# Side-chain choices in a minibinder for a Lactobacillales transposase

The target is a transposase from Lactobacillales, possibly just one domain of it.

Target sequence: MSIRYSQDFKDSLVKLHQEGRSLKSLAEEFGPSKDSIAIWVKQATPIMIKGQSKTLKDVKQLEKRLAILEEENEILSRIA

Starting binder: SLPMLLAILRAMERNMRQLAQLQRQLRRIIARLEKSDSPEAKATLRYKRALQAHMNRAQRKAERNYARFARMAERARRRMQ

Computed backbone of the complex, before any changes:
Amino acid sequence: MSIRYSQDFKDSLVKLHQEGRSLKSLAEEFGPSKDSIAIWVKQATPIMIKGQSKTLKDVKQLEKRLAILEEENEILSRIA
Amino acid sequence: SLPMLLAILRAMERNMRQLAQLQRQLRRIIARLEKSDSPEAKATLRYKRALQAHMNRAQRKAERNYARFARMAERARRRMQ
């Protein structure tokens, strides 16, 4: 009763979903149930969250550097 | 004093170069996000464009401050001639 899919196959479907394919369309085309594909996407989510978290860290660092540069400009503008 | 004004101008130039560097870094991030169709990329793109607008305003303010001090330095230089 268990259906086994290679990890490469599962990763391919997750990638297609991340690129915009619906779970329903993937299930209809490739065979696994919508629920199985959803599980595989969820299992891959920690890796995707790490990538998004790094991007958020980069943006937050830019905000912090901007605030520092604005304060420096304000101080310089008041010296004279 | 002219030496003080020139020092302030040099510090302002360094400050503006760092602002431009931040803008380039943010533009690269935005370009990457615009190529992505993920819901997460779309959700954050509006926030990053607002930050880009804020950086543009900061750069314009720094340029106005620099221009003001440059005129003060030029007046001081003329008085020494």
């Amino acid at each position: 009763m268990s259906i086994r899919y290679s990890q490469d196959f599962k990763d391919s479907l997750v990638k297609l979903h991340q690129e915009g394919r619906s779970l329903k369309s993937l299930a209809e085309e490739f065979g696994p149930s919508k629920d199985s594909i959803a599980i595989w996407v969820k299992q891959a989510t920690p890796i995707m969250i790490k990538g998004q978290s790094k991007t958020l860290k980069d943006v937050k660092q830019l905000e912090k550097r901007l605030a520092i540069l604005e304060e420096e400009n304000e101080i310089l503008s008041r010296i004279a | 004093s002219l030496p003080m004004l020139l020092a302030i101008l040099r510090a302002m130039e360094r400050n503006m170069r760092q602002l431009a560097q931040l803008q380039r870094q943010l533009r690269r991030i935005i370009a990457r996000l615009e190529k992505s169709d993920s819901p997460e990329a779309k959700a954050t793109l509006r926030y990053k464009r607002a930050l880009q607008a804020h950086m543009n305003r900061a750069q314009r303010k720094a340029e106005r401050n620099y221009a003001r001090f440059a005129r003060m330095a030029e007046r001081a230089r003329r008085r020494m001639q």

All structures and binding effects here are predictions from modelled interfaces, not measurements.

## 1. Binder positions 12 and 54

Met12 touches target Leu76, while His54 lies against target Leu66 and hydrogen-bonds to Glu70. What do glutamine in place of Met12 and phenylalanine in place of His54 do to the strength of the complex?

They are predicted to weaken it, so the starting design remains the running best. The variant cannot be placed reliably. Glutamine is less hydrophobic and phenylalanine cannot make histidine's hydrogen bond, so either may contribute.

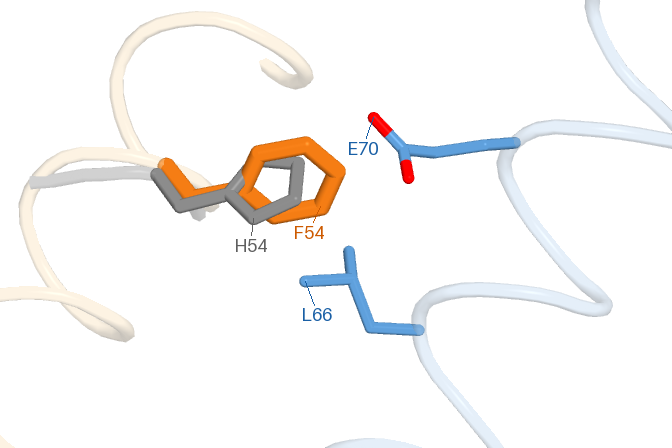
Phenylalanine in place of His54 near target Leu66 and Glu70, overlaid on the earlier pose, with the old side chain gray, the new one orange and target residues blue. These views use one predicted model apiece and draw its polar contacts as dashes; the text counts only contacts that most of the models share.

## 2. Binder positions 68 and 69

Arg68 hydrogen-bonds to the backbone of target Ser77, and binder Phe69 covers target Ser77 and Ala80. Would a variant with leucine in place of both bind better or worse than the running best?

Worse, by prediction, and its position on the target is uncertain. Leucine's side chain cannot donate that hydrogen bond, though losing the aromatic ring could also matter.

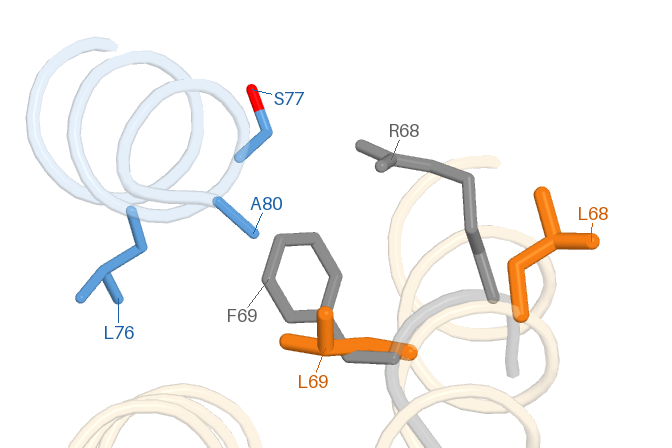
Leucines in place of Arg68 and Phe69, overlaid on the earlier pose near target Leu76, Ser77 and Ala80.

## 3. Binder positions 18 and 25

Gln18 rests on target Leu69, and Gln25 on target Leu62. How is the thermodynamic favourability of binding affected by tryptophan in place of Gln18 and lysine in place of Gln25?

Computed favourability goes down, with no dependable structure. The bulky ring may fit poorly, or the lysine may be repelled by target Arg65.

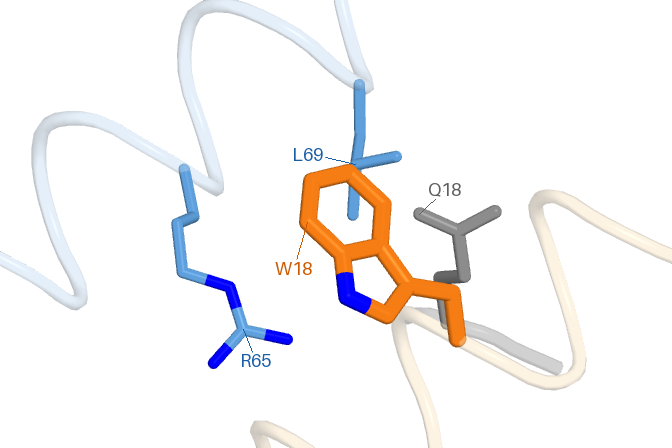
Tryptophan in place of Gln18, overlaid on the earlier pose near target Arg65 and Leu69.

## 4. Binder positions 18 and 29

Gln18 meets target Leu69, and Ile29 meets target Val59. What do glutamate in place of Gln18 and valine in place of Ile29 do to the complex?

They weaken it in the prediction and leave its geometry unresolved. A charge beside leucine and a shorter reach toward Val59 are both plausible costs.

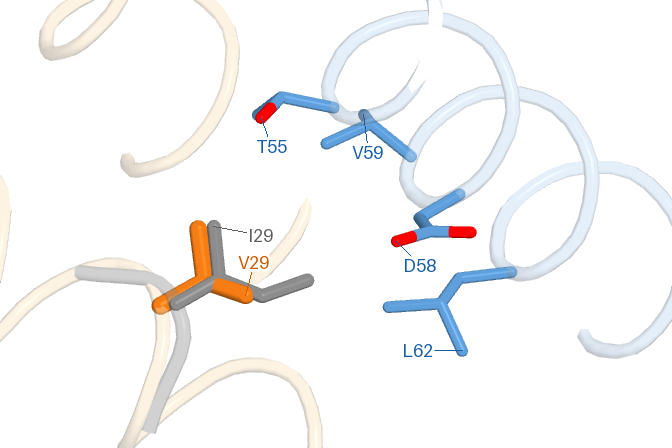
Valine in place of Ile29, overlaid on the earlier pose near target Thr55, Asp58, Val59 and Leu62.

## 5. Binder positions 40 and 62

On the second helix, Glu40 only grazes target Met48, and Ala62 hardly reaches target Asn73. Would a variant with methionine in place of both bind better or worse?

It is predicted to bind better and becomes the running best. Met40 lies against target Gln52, and Met62 reaches target Leu69 and Asn73. Binder Asn15 also gains packing, while Leu19 and Asn65 lose some. The long, flexible side chains probably fill unused space, but their contributions cannot be separated.

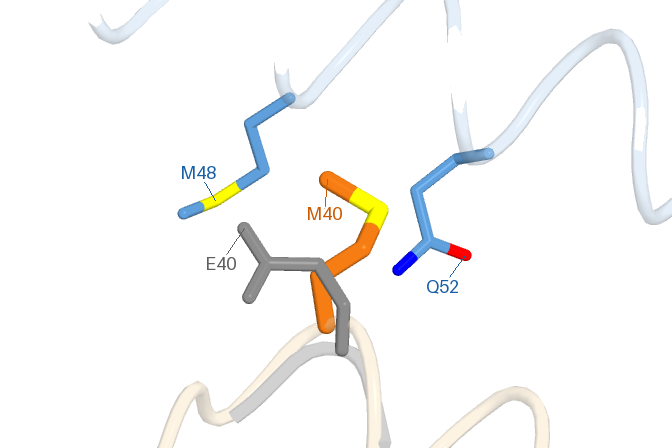
Methionine in place of Glu40, with target Met48 and Gln52.

## 6. Binder positions 18 and 51

Gln18 contacts target Leu69, and Leu51 leans on target Glu63. How does the favourability of binding respond to arginine in place of Gln18 and aspartate in place of Leu51?

It is computed to fall steeply, and no trustworthy arrangement emerges. Aspartate would put a negative charge beside Glu63, a likely repulsion, although the arginine may add to the damage.

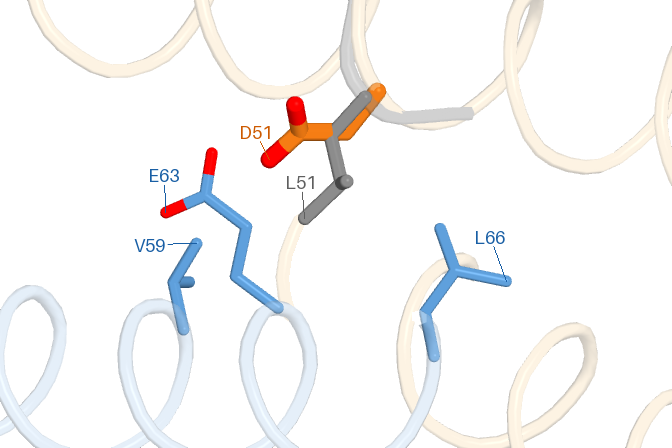
Aspartate in place of Leu51, overlaid on the earlier pose near target Val59, Glu63 and Leu66.

## 7. Binder positions 26 and 65

Leu26 sits against target Leu62, and binder Asn65 hydrogen-bonds to target Asn73. What do arginine in place of Leu26 and tyrosine in place of Asn65 do to the strength of the complex?

They lower its predicted strength, and the new contacts are uncertain. Arginine brings charge to a hydrophobic contact, and tyrosine may be too long to preserve the hydrogen bond.

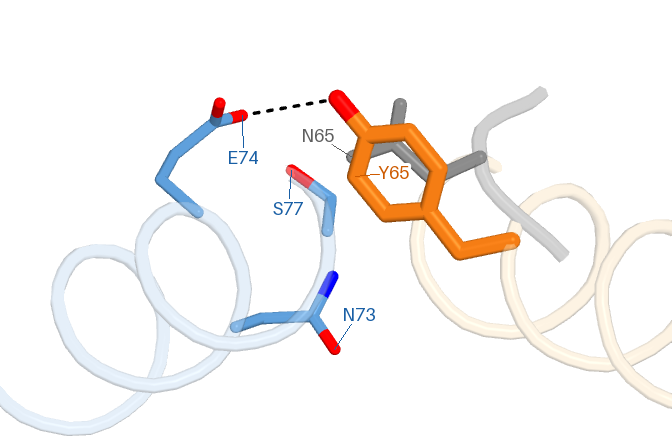
Tyrosine in place of Asn65, with target Asn73, Glu74 and Ser77.

## 8. Binder positions 26 and 37

Leu26 touches target Leu62, while Asp37, in the binder's loop, lies near the similarly charged target Glu19. Would the variant with valine in place of Leu26 and proline in place of Asp37 bind the target better or worse than the running best?

Worse, as modelled. Val26 scarcely reaches Leu62 and Pro37 has no lasting partner, though binder Asn65 regains contact with target Ser77. Lost packing or a stiffened loop may outweigh any relief from repulsion.

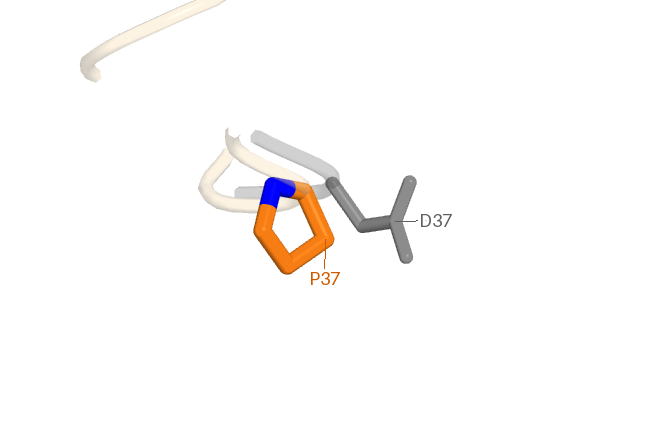
Proline in place of Asp37, with the old binder overlaid on the new pose and no target residue close enough to draw.

## 9. Binder position 19

Leu19, on the first helix, just brushes target Leu66 and Leu69. How is the favourability of binding affected by methionine in its place?

Predicted favourability goes down. Met19 does settle against both leucines, but binder His54 loses its packing against target Glu70. The longer side chain may gain its contacts at the expense of the fit nearby.

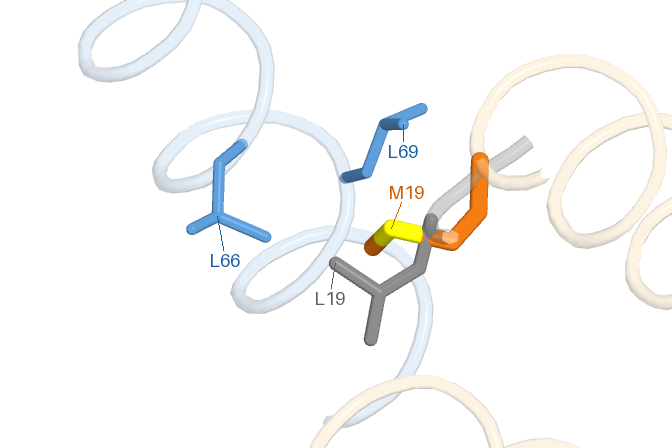
Methionine in place of Leu19, with target Leu66 and Leu69.

## 10. Binder positions 12 and 68

Met12 now touches target Leu76 and Ser77, and binder Arg68 bonds to that serine's backbone. What do isoleucine in place of Met12 and leucine in place of Arg68 do to the complex?

They are expected to weaken it, and its arrangement is unclear. Both variants with leucine at 68 fare worse, which suggests that the hydrogen bond matters, but neither isolates it.

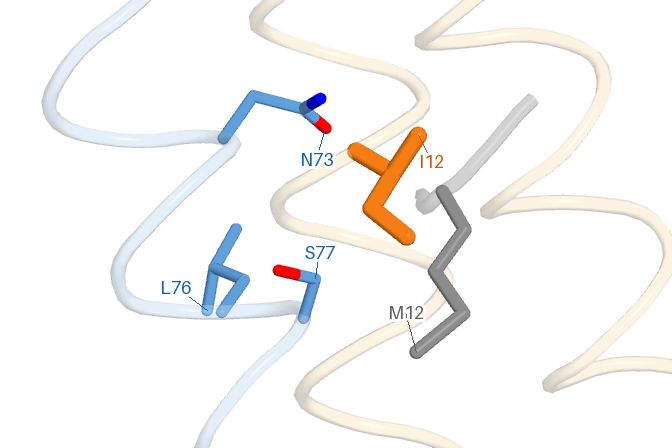
Isoleucine in place of Met12, with target Asn73, Leu76 and Ser77.

## 11. Binder position 15

Asn15 touches target Leu69 and hydrogen-bonds to its backbone and to target Glu72. Would a variant with glycine in place of Asn15 bind better or worse?

Neither: predicted binding is about the same, and the running best stands. Gly15 keeps only a faint contact with Leu69. The lost hydrogen bonds may do little more than repay the cost of stripping water from their polar groups.

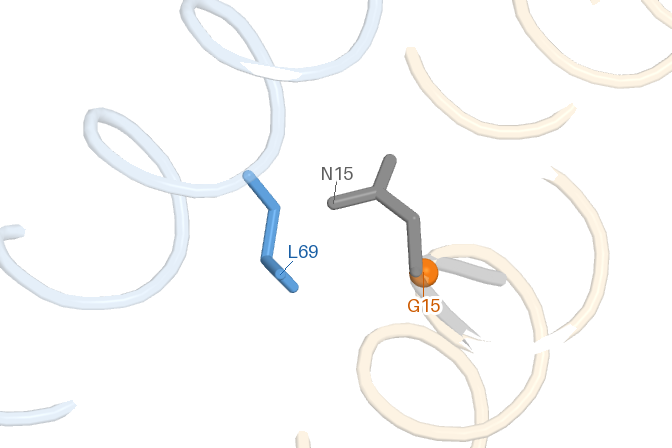
Glycine in place of Asn15 near target Leu69, with the old binder overlaid on the new pose.

## 12. Binder positions 51 and 61

Leu51 contacts target Glu63, and Lys61 forms a salt bridge with target Glu74. How is favourability affected by methionine in place of Leu51 and arginine in place of Lys61?

It is essentially unaffected in the prediction, so neither mutation is kept. Met51 adds contact with target Leu62, Arg61 switches the bridge to target Glu70, and binder His54 stops packing there. These changes may cancel out.

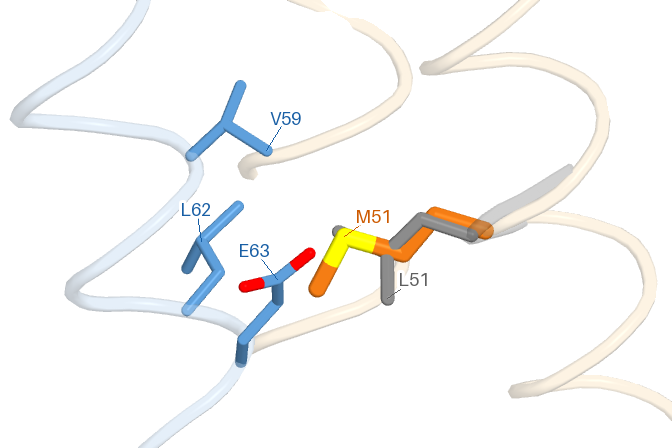
Methionine in place of Leu51 near target Val59, Leu62 and Glu63, with the old binder overlaid on the new pose.

## 13. Binder position 12

Met12 lies across target Leu76 and Ser77. What does histidine in its place do to the strength of the complex?

It weakens the modelled complex. His12 keeps the Leu76 contact, loses Ser77 and hydrogen-bonds to target Asn73, while binder Asn65 gains a bond to Ser77. Flexible hydrophobic packing seems to be worth more here than added polar bonds, consistent with the earlier glutamine and branched isoleucine variants.

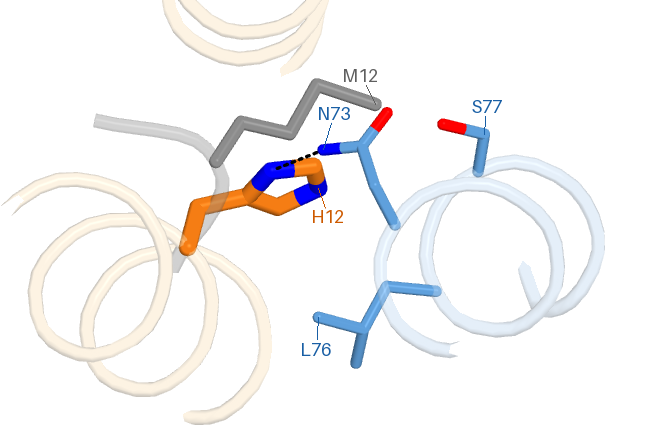
Histidine in place of Met12, with target Asn73, Leu76 and Ser77.

## 14. Binder positions 22 and 62

Leu22 nestles among target Leu62, Arg65, Leu66 and Leu69, while binder Met62 touches target Leu69 and Asn73. Would a variant carrying phenylalanine in place of Leu22 and leucine in place of Met62 bind the target better or worse than the running best?

Far worse, by prediction, with no credible placement. A rigid ring may overcrowd the leucine cluster, and leucine may lack methionine's reach.

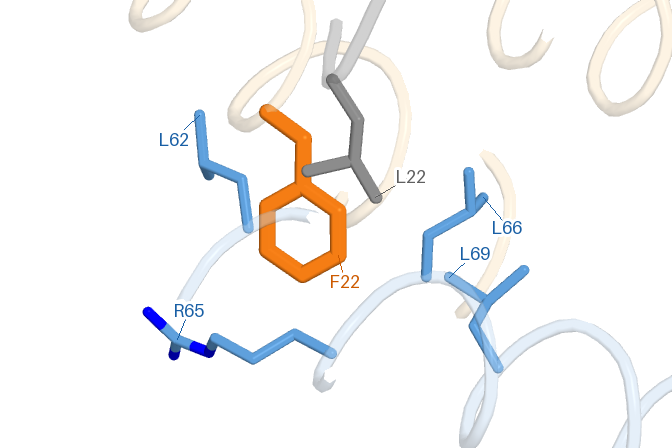
Phenylalanine in place of Leu22, with target Leu62, Arg65, Leu66 and Leu69.

## 15. Binder positions 15 and 69

Asn15 bonds to target Leu69 and Glu72, and binder Phe69 covers target Ser77 and Ala80. How is favourability affected by glycine in place of Asn15 and valine in place of Phe69?

Computed favourability goes up, and both mutations join the running best. Gly15 skims Leu69, and Val69 retains Ala80. Binder Leu5 now reaches Ala80 too, and binder Ile8 adds target Leu76 and Ala80. Since glycine alone makes little difference, valine probably drives the gain, perhaps helped by glycine in letting the first helix settle closer.

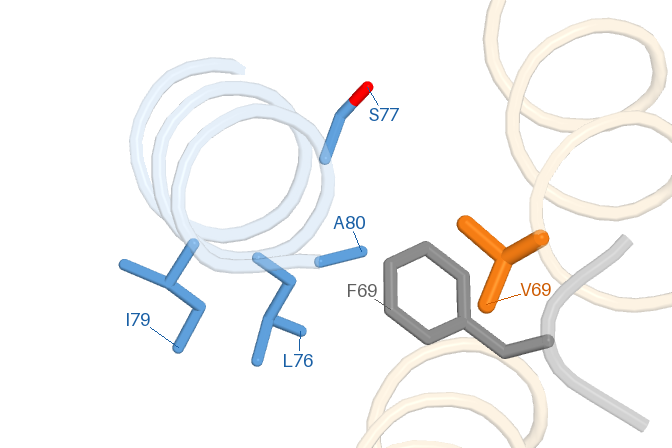
Valine in place of Phe69, with target Leu76, Ser77, Ile79 and Ala80.

## 16. Binder positions 18 and 36

Gln18 touches target Leu69, while Ser36, in the loop, has no consistent partner. What do isoleucine in place of Gln18 and asparagine in place of Ser36 do to the complex?

Nothing notable is predicted, and neither is kept. Ile18 still meets Leu69, Asn36 stays unengaged, and binder Leu22 loses contact with target Leu66. Position 18 appears to tolerate an uncharged side chain of moderate size.

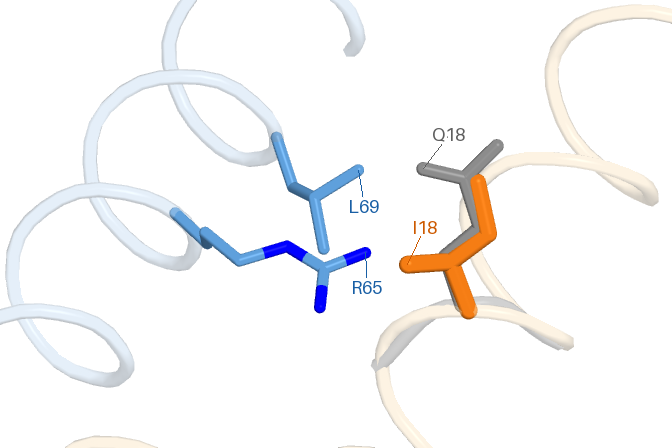
Isoleucine in place of Gln18, with target Arg65 and Leu69.

## 17. Binder positions 11 and 21

Ala11 rests on target Leu76, and Gln21 lightly brushes target Arg65. With arginine in place of Ala11 and glutamate in place of Gln21, would the variant bind the target better or worse than the running best?

Modelled binding is about the same, leaving the running best unchanged. Arg11 keeps Leu76 and forms a salt bridge with target Glu72, while Glu21 makes no persistent contact. Competition from water may limit what the bridge is worth.

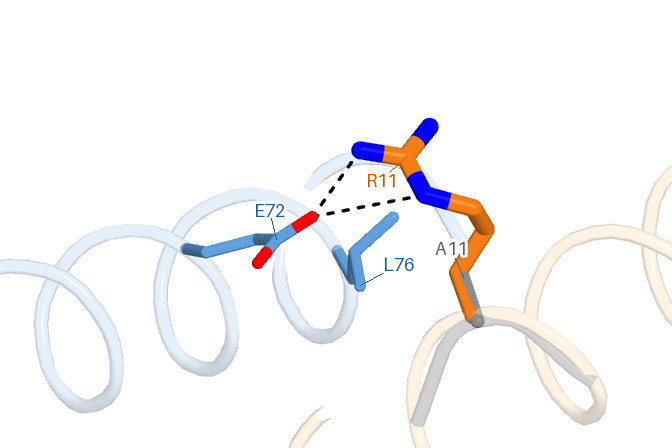
Arginine in place of Ala11 near target Glu72 and Leu76, with the old binder overlaid on the new pose.

## 18. Binder positions 22 and 54

Leu22 contacts target Leu62, Arg65, Leu66 and Leu69, while binder His54 touches target Leu66 and bonds to Glu70. How is favourability affected by methionine in place of Leu22 and arginine in place of His54?

It hardly moves in the prediction, and neither is carried forward. Met22 keeps the same partners, Arg54 retains Leu66 and forms salt bridges with target Glu63 and Glu70, and binder Gln18 bonds to target Arg65. Both replacements seem to fill the old roles without improving on them.

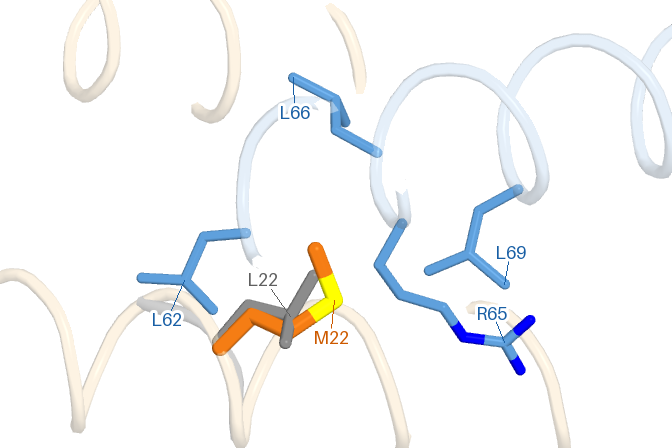
Methionine in place of Leu22 near target Leu62, Arg65, Leu66 and Leu69, with the old binder overlaid on the new pose.

## 19. Binder position 48

Lys48, on the second helix, lies against target Val59. What does alanine in its place do to the strength of the complex?

It is predicted to strengthen it greatly, and the mutation is kept. Ala48 still touches Val59, binder Tyr47 gains target Lys60, and binder Leu51 gains target Leu62. Removing a long, charged side chain from a hydrophobic surface probably lets the helices fit more snugly.

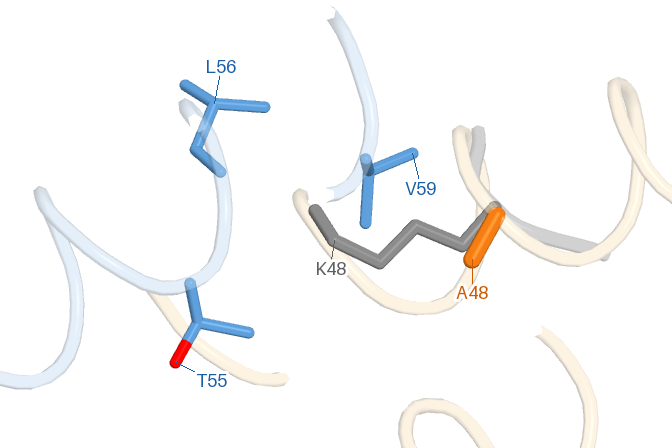
Alanine in place of Lys48, with target Thr55, Leu56 and Val59.

## What the target wants from a binder

Variant 19 is the best overall, with far better predicted binding than the start and a confidently modelled interface. It carries Gly15, Met40, Ala48, Met62 and Val69.

Final binder: SLPMLLAILRAMERGMRQLAQLQRQLRRIIARLEKSDSPMAKATLRYARALQAHMNRAQRKMERNYARVARMAERARRRMQ

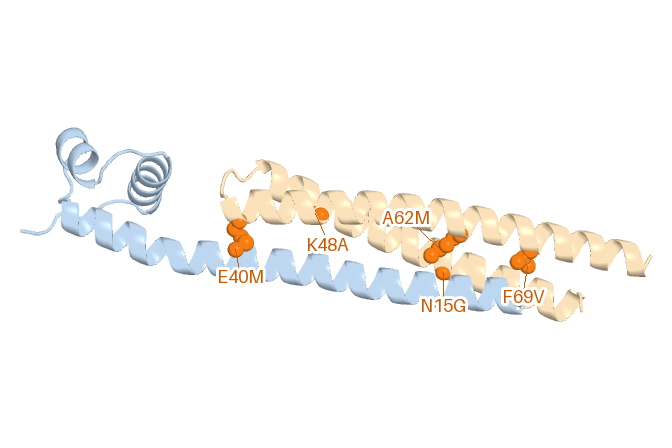
The final complex, with the target pale blue, the binder pale orange and side chains that differ from the start as orange spheres.

The predictions favor two helices covering the target's hydrophobic stripe of Val59, Leu62, Leu66, Leu69, Leu76 and Ala80. On the binder, that means nonpolar side chains at Ile8, Met12, Leu22, Leu26, Ile29, Leu51 and Met55. They also favor matching size to space: alanine at 48 most clearly, valine at 69 alongside Gly15, and the pair of long methionines at 40 and 62.

Along the polar edge, binder Tyr47, His54, Lys61, Asn65 and Arg68 keep their bonds to target Glu63, Glu70, Glu74, Asn73 and Ser77, respectively. Extra salt bridges bring no clear predicted gain, and the hydrogen bonds of binder Asn15 appear dispensable.

The predictions disfavor histidine at binder position 12 and methionine at 19. With less certainty, because these mutations come in pairs, they also argue against aspartate at 51, aromatic rings at 18, 22 or 65, phenylalanine at 54, charge at 18 or 26, shorter side chains at 26 or 29, and leucine in place of Arg68.